The target is Peptidase M20 from Flavobacteriales, possibly a single domain of it.

Target sequence: MEIPDKLKFEYLLSLDNHIETKGIDNRKETMKKIFEITKKIADLGFGEKDIHGITTDEEVYIKYEKWRKANNV

Starting minibinder: SEEEERRERIKDRVAEAVAEFGAQAEDYPDRYWVYFGNVVLLKFFEAGEGEEDVEEAVTAILQEILSDEEFREEYAR

The predicted pose of the binder on its target:
Amino acid sequence: MEIPDKLKFEYLLSLDNHIETKGIDNRKETMKKIFEITKKIADLGFGEKDIHGITTDEEVYIKYEKWRKANNV
Amino acid sequence: SEEEERRERIKDRVAEAVAEFGAQAEDYPDRYWVYFGNVVLLKFFEAGEGEEDVEEAVTAILQEILSDEEFREEYAR
């Protein structure tokens, strides 16, 4: 059983947004956004290792880049 | 519910604390701080009860994790 692809993509997008954000107050807000998605994933019964696996899966990144273009984000 | 509100407060407080620590400790990239935050957050959700001051508990957990040599060895590299 896997984390839904949409949540994986939202997690990666939130991570990219945080990495590109400058300023401590802004970065606090983008971190909160990441944690909103972490909480949703945890609510489905997944753990921190499952979430870390999103960032190390090349196939997920390929799908994510296509998803970004399709959703203009 | 009160549990959902507690988890929302904890989520926000951990996010702020982790972002603050990351800004002061440039030895680790952003992805490691996010990963540390995820670990802390999920530990706090699992531990749950017994703490009366959410802000104090969040700070203590972050300080404990940052001082824990086994945890740092697992996630610092």
């Amino acid at each position: 059983m896997e984390i839904p692809d949409k949540l994986k993509f939202e997690y990666l997008l939130s991570l990219d947004n945080h990495i590109e954000t400058k300023g401590i107050d802004n970065r606090k807000e983008t971190m909160k956004k990441i944690f909103e998605i972490t909480k949703k994933i945890a609510d489905l019964g997944f753990g921190e290792k499952d979430i870390h696996g999103i960032t190390t899966d090349e196939e997920v990144y390929i799908k994510y880049e296509k998803w970004r273009k399709a959703n203009n984000v | 519910s009160e549990e959902e509100e507690r988890r929302e407060r904890i989520k926000d407080r951990v996010a702020e604390a982790v972002a603050e620590f990351g800004a002061q400790a440039e030895d680790y990239p952003d992805r490691y701080w996010v990963y540390f935050g995820n670990v802390v957050l999920l530990k706090f959700f699992e531990a749950g009860e017994g703490e009366e001051d959410v802000e104090e508990a969040v700070t203590a957990i972050l300080q404990e994790i940052l001082s824990d040599e086994e945890f740092r060895e697992e996630y610092a590299r």

Every structure and binding outcome here comes from computation, with nothing measured in the laboratory.

Problem: With the starting design as the template, is the V34A candidate predicted to out-bind it?

Solution: No, it falls far short. Binder Val34, on helix 2, rests against target Leu15, Met31 and Ile34. With alanine, no reliable complex is predicted, probably because a lone methyl group leaves this hydrophobic patch underfilled.

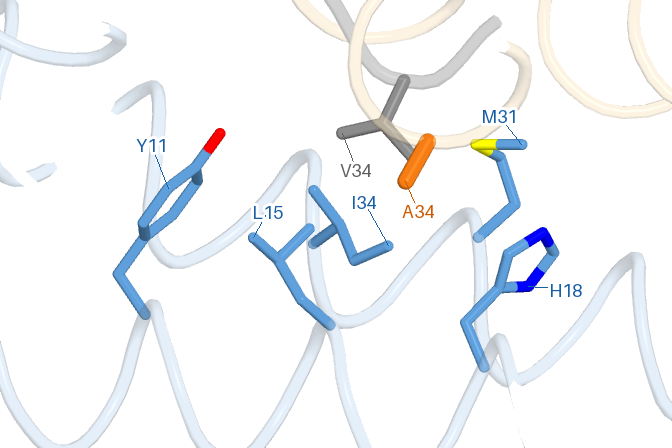
V34A beside target Leu15, Met31 and Ile34, with the old side chain gray, the new one orange and target residues blue. The close-ups each come from a single predicted structure, whose polar contacts are dashed; only those that persist from model to model count as bonds in the text.

Problem: How does R7M affect predicted recognition of the target?

Solution: Recognition suffers badly. Binder Arg7, on helix 1, only grazes target Lys39 and Asp43, whereas methionine packs against Lys39. The binder's salt bridge to target Lys32 also passes from Glu16 to Asp12. Losing a positive charge near Asp43 may matter, but these contacts do not readily explain so large a drop.

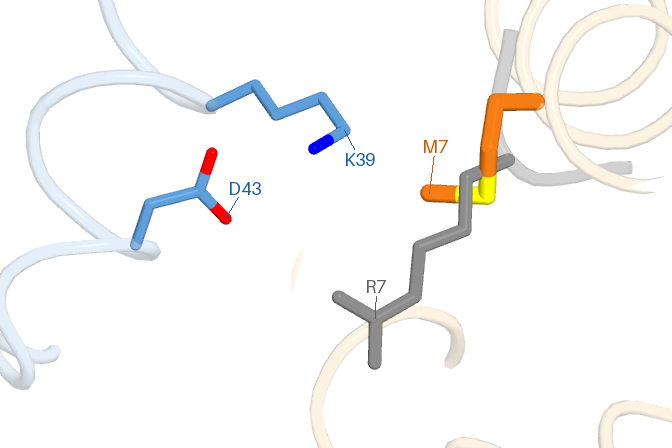
R7M with target Lys39 and Asp43.

Problem: Classify V39I by its predicted effect: affinity-enhancing, affinity-reducing or neutral.

Solution: Affinity-enhancing. Valine and isoleucine at this helix 2 position both lie against target Glu48, and binder Glu74 gains a salt bridge to target Lys49. The extra carbon may give a snugger fit that helps seat helix 4. This candidate becomes the template.

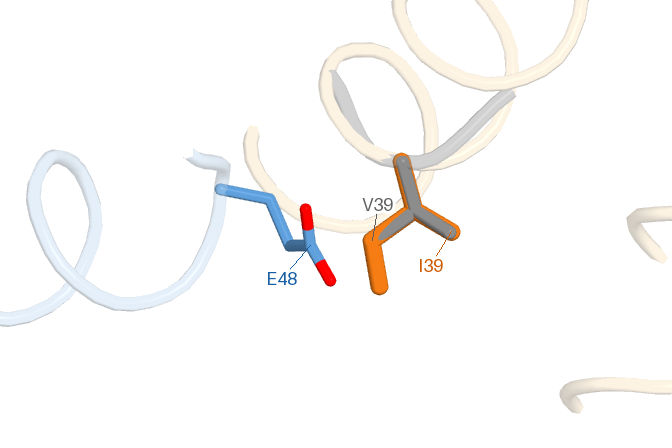
V39I with target Glu48.

Problem: What happens to predicted binding with Y75H?

Solution: It likely drops steeply. In the template, binder Tyr75 on helix 4 leans on target Lys49 and His52. Histidine yields no dependable binding pose, suggesting that its smaller, more polar ring covers them poorly.

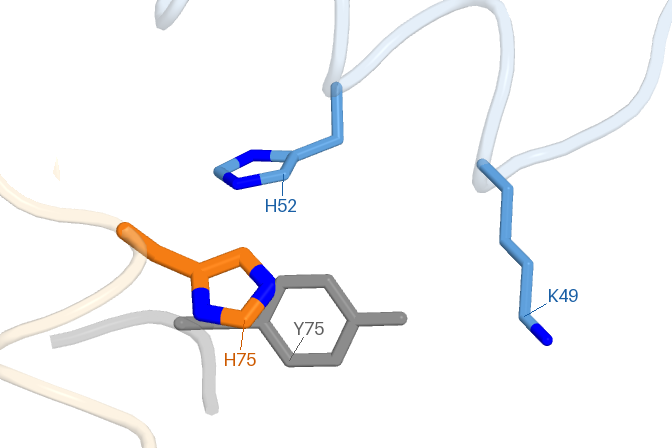
Y75H with target Lys49 and His52.

Problem: Can a candidate combining E16D, D30L, V34R and E74Y beat the template in the prediction?

Solution: No, it does far worse and has no convincing pose. Binder Glu16, Asp30 and Glu74 form salt bridges with target Lys32, Arg27 and Lys49, respectively. The first is shortened and the other two lose their charge, while arginine brings a charge to Val34's hydrophobic patch. Any of these could contribute.

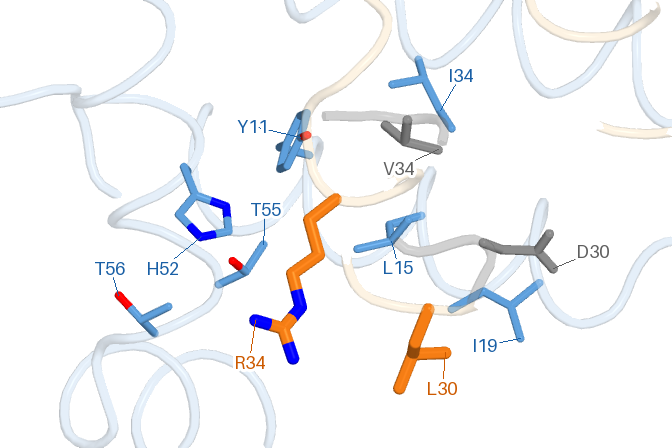
V34R and D30L laid onto the earlier design's pose, with target residues including Leu15, Ile19 and Ile34.

Problem: What do E20D, P29S, R31P and V34A together do to modelled recognition?

Solution: Recognition deteriorates sharply, leaving the binder's placement uncertain. Binder Glu20 pairs with target Lys28, loop residue Pro29 has no lasting target contact, and Arg31 touches target Leu15. Proline at 31 may distort helix 2, but V34A is already damaging alone, so the other mutations cannot be judged.

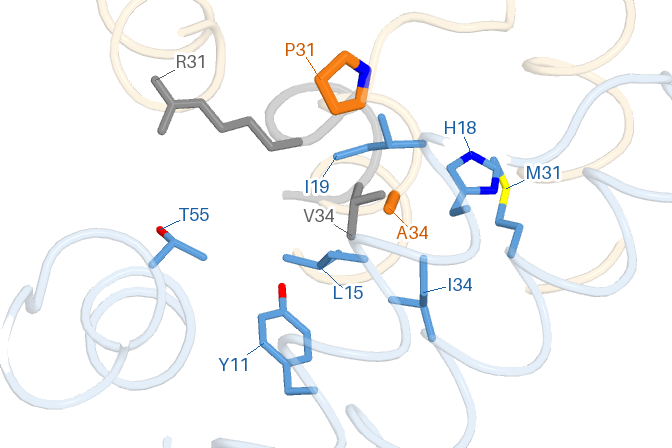
V34A and R31P with target residues including Leu15, Met31 and Ile34.

Problem: Is L42V expected to raise affinity, lower it or leave it alone?

Solution: It is expected to lower it greatly. Binder Leu42, on helix 2, reaches target Gly47 and Glu48. With valine, which is shorter and less suited to helices, no trustworthy pose emerges. This template apparently needs leucine's reach.

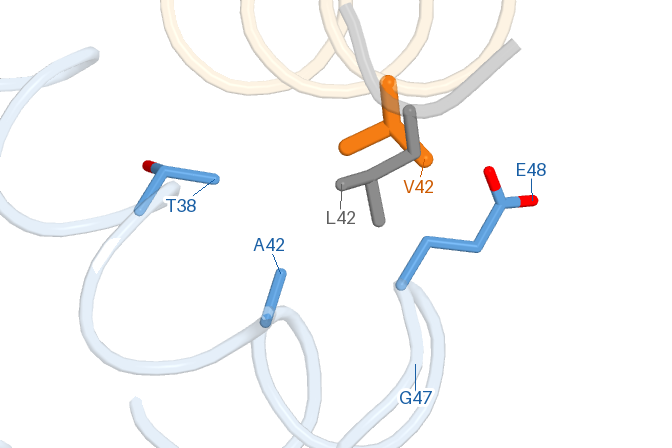
L42V with target Thr38, Ala42, Gly47 and Glu48.

Problem: Where does computed binding go with K11N, E16Q, D30E and E74Q?

Solution: It likely goes far down, and the complex cannot be modelled with confidence. Binder Lys11 lies along target Phe35, Glu36 and Lys39, a span asparagine would struggle to cover. The glutamines remove the charges that pair with target Lys32 and Lys49, and D30E lengthens the partner of target Arg27. Their separate effects are unresolved.

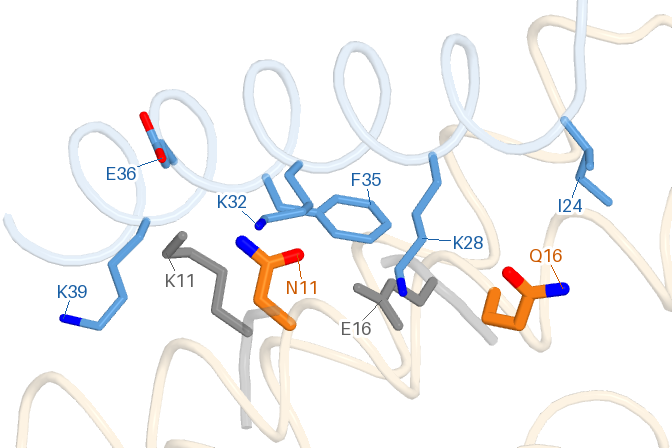
K11N and E16Q with target residues including Lys28, Lys32, Phe35 and Lys39.

Problem: Is the candidate with E16N, A19V, Y35F and L42V predicted to out-bind the template?

Solution: Yes, it is. On binder helix 1, Val19 keeps alanine's contacts with target Lys28 and Met31 and adds Arg27. Asn16 still touches target Lys28, giving up the salt bridge to Lys32 but also escaping a like charge near target Glu29.

On helix 2, Phe35 retains tyrosine's contacts with target Glu48 and His52 and adds Lys49, while Val42 only brushes Glu48. Binder Arg31 now meets target His52 and Thr55. Since L42V is harmful alone, its companions appear to compensate, though this comparison cannot apportion credit. All four mutations enter the template.

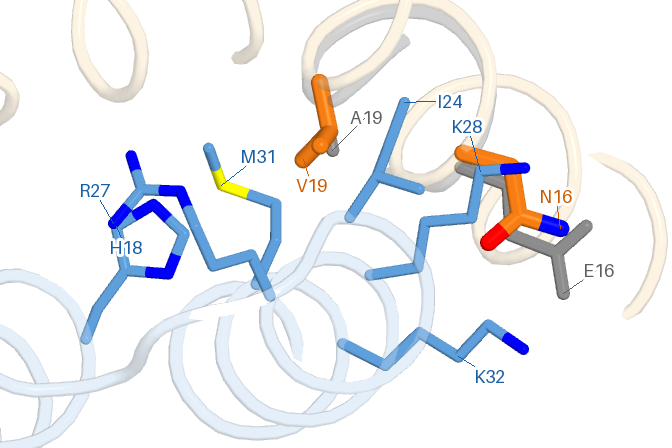
A19V and E16N with target residues including Arg27, Lys28, Met31 and Lys32.

Problem: How is recognition predicted to respond to E8K, D12N, L41F and Y75G?

Solution: It suffers severely, with no credible pose. Binder Glu8 skims target Lys39 and Asp12 touches target Lys32, so both mutations remove negative charge near lysines. Phenylalanine may crowd Leu41's contact with target Phe35, and glycine removes Tyr75's packing and hydrogen bond to target Lys49. No single cause can be picked out.

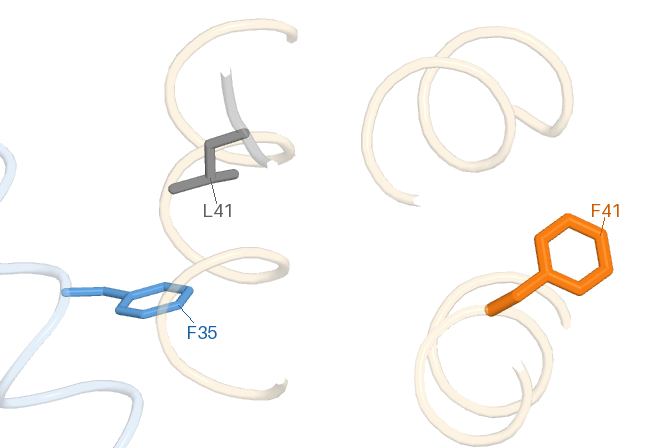
L41F laid onto the earlier design's pose, with target Phe35.

Problem: Classify the computed effect of A23E on affinity.

Solution: Neutral. Binder Ala23, on helix 1, hardly reaches target Ile24. Glutamate packs against it and forms a salt bridge with target Arg27, yet brings no clear gain, perhaps because shedding water offsets the attraction. The template keeps alanine.

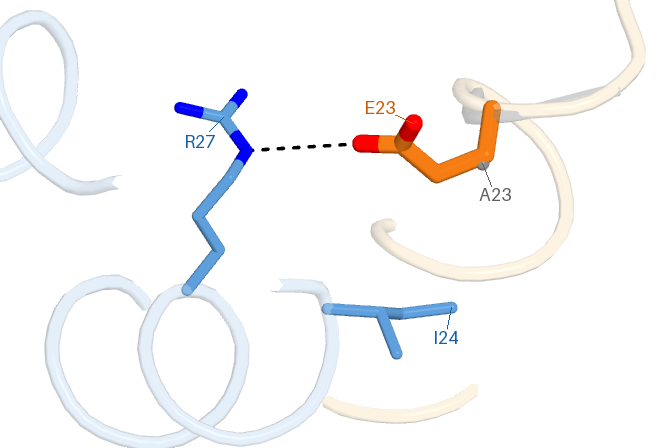
A23E with target Ile24 and Arg27.

Problem: What happens to modelled binding with K11V?

Solution: It likely goes down. Binder Lys11 now touches only target Lys39, and valine adds Phe35 and Glu36. Elsewhere, however, binder Arg31 leaves target His52 and Thr55, and binder Tyr32 leaves His52. Closer contact along helix 1 may come at the expense of helix 2.

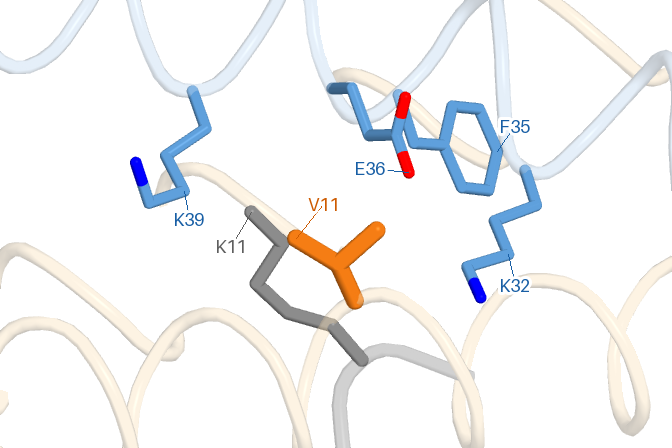
K11V with target Lys32, Phe35, Glu36 and Lys39.

Problem: Can Y32N, V34M, N38I and Y75L together improve on the template's predicted binding?

Solution: No, the candidate falls far short. Binder Asn32 loses tyrosine's contact with target His52. Met34 trades target Tyr11 and Met31 for Leu15, His18 and Ile19, while still touching Ile34. Ile38 meets target Tyr11 and Ile34 but cannot make asparagine's hydrogen bond to Thr38, and Leu75 loses target Lys49. The new hydrophobic contacts seem a poor exchange, although no mutation is isolated here.

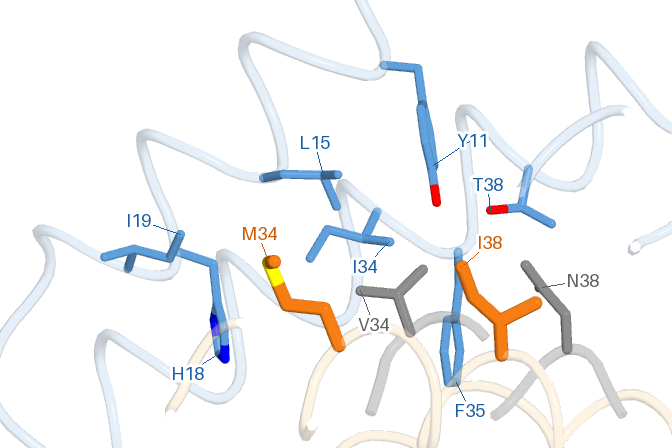
V34M and N38I with target residues including Tyr11, Leu15, Ile34 and Thr38.

Problem: What effect does V19A have on computed recognition?

Solution: Recognition suffers greatly. Binder Val19 nestles against target Arg27, Lys28 and Met31, and restoring alanine leaves no reliable pose. Earlier templates manage with Ala19, so the need for valine seems to depend on the accompanying mutations. It may supply packing that makes up for the shortened residue 42.

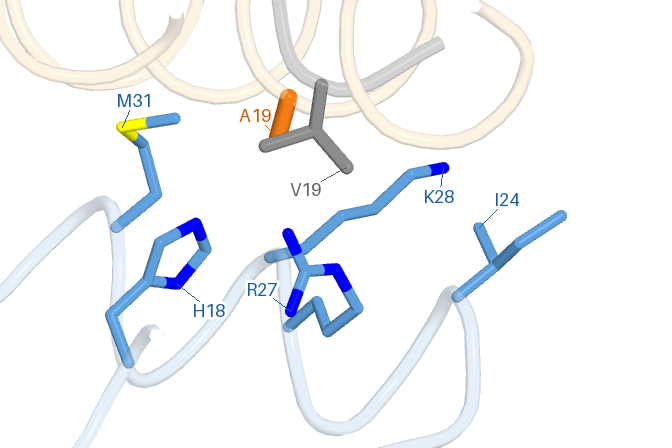
V19A with target residues including Arg27, Lys28 and Met31.

Problem: Is E20D predicted to be affinity-enhancing, affinity-reducing or neutral?

Solution: Neutral. Binder Glu20, on helix 1, packs against target Ile24 and Lys28 and forms a salt bridge with the latter. Aspartate loses the packing but keeps the bridge, suggesting that charge matters more than length here. The template keeps glutamate.

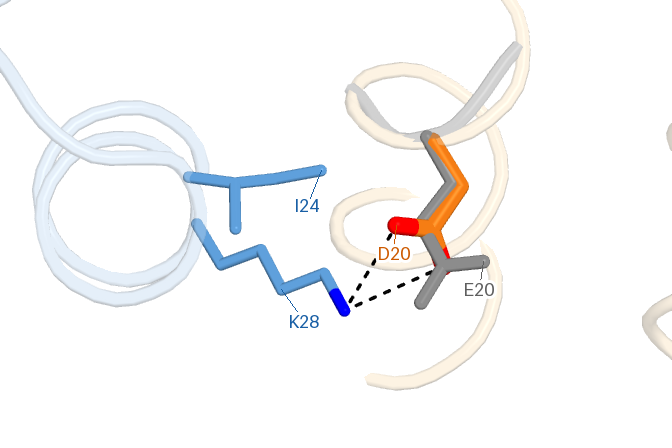
E20D with target Ile24 and Lys28.

Problem: What becomes of predicted binding with Y32F?

Solution: It likely goes down. Binder Tyr32, on helix 2, rests on target His52, whereas phenylalanine finds no consistent partner. Binder Arg31 also loses target His52 and Thr55, and binder Val34 loses target Tyr11, despite some gains along helix 1. The hydroxyl may help position this stretch of helix, although no hydrogen bond from it is seen.

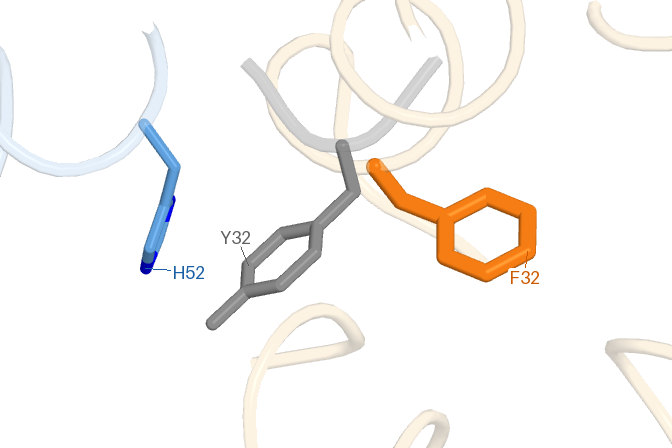
Y32F with target His52.

The best design carries E16N, A19V, Y35F, V39I and L42V. It has a confidently modelled interface and is predicted to bind far better than the starting design.

Final sequence: SEEEERRERIKDRVANAVVEFGAQAEDYPDRYWVFFGNIVLVKFFEAGEGEEDVEEAVTAILQEILSDEEFREEYAR

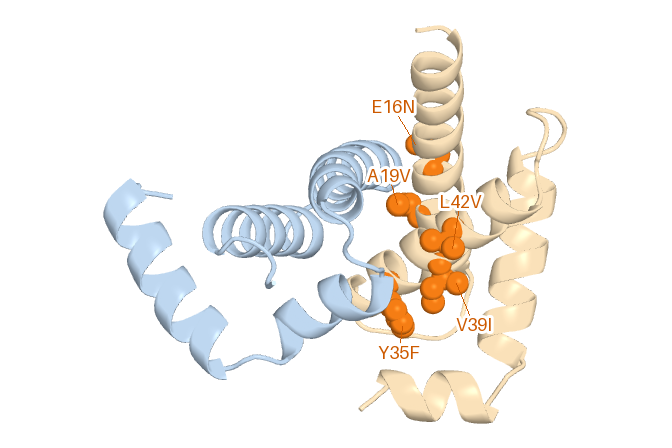
The whole final complex, with the target pale blue, the binder pale orange and side chains that differ from the start as orange spheres.

For this target, the predictions favor a closely fitted hydrophobic center. That means valine at binder position 34 against target Tyr11, Met31 and Ile34, valine at 19 against target Arg27, Lys28 and Met31, and isoleucine at 39 against target Glu48. Binder Val14, Ala15 and Leu41 cover target Phe35, though none is varied alone.

Around target Lys49 and His52, the favored design places aromatic rings: tyrosines at binder positions 32 and 75, with Phe35 alongside. It also keeps binder Lys11 against target Lys39, Asn38 hydrogen-bonded to target Thr38, Asp30 paired with target Arg27, and either acidic residue at 20 facing target Lys28.

The predictions argue against shrinking binder Val34 or Val19, replacing either tyrosine even with a similar ring, and introducing Met7 or Val11. Val42 is tolerated only with its accompanying mutations. They also caution against adding contacts for their own sake, since an extra salt bridge can bring nothing and the candidates that pull binder Arg31 off target His52 all fare worse.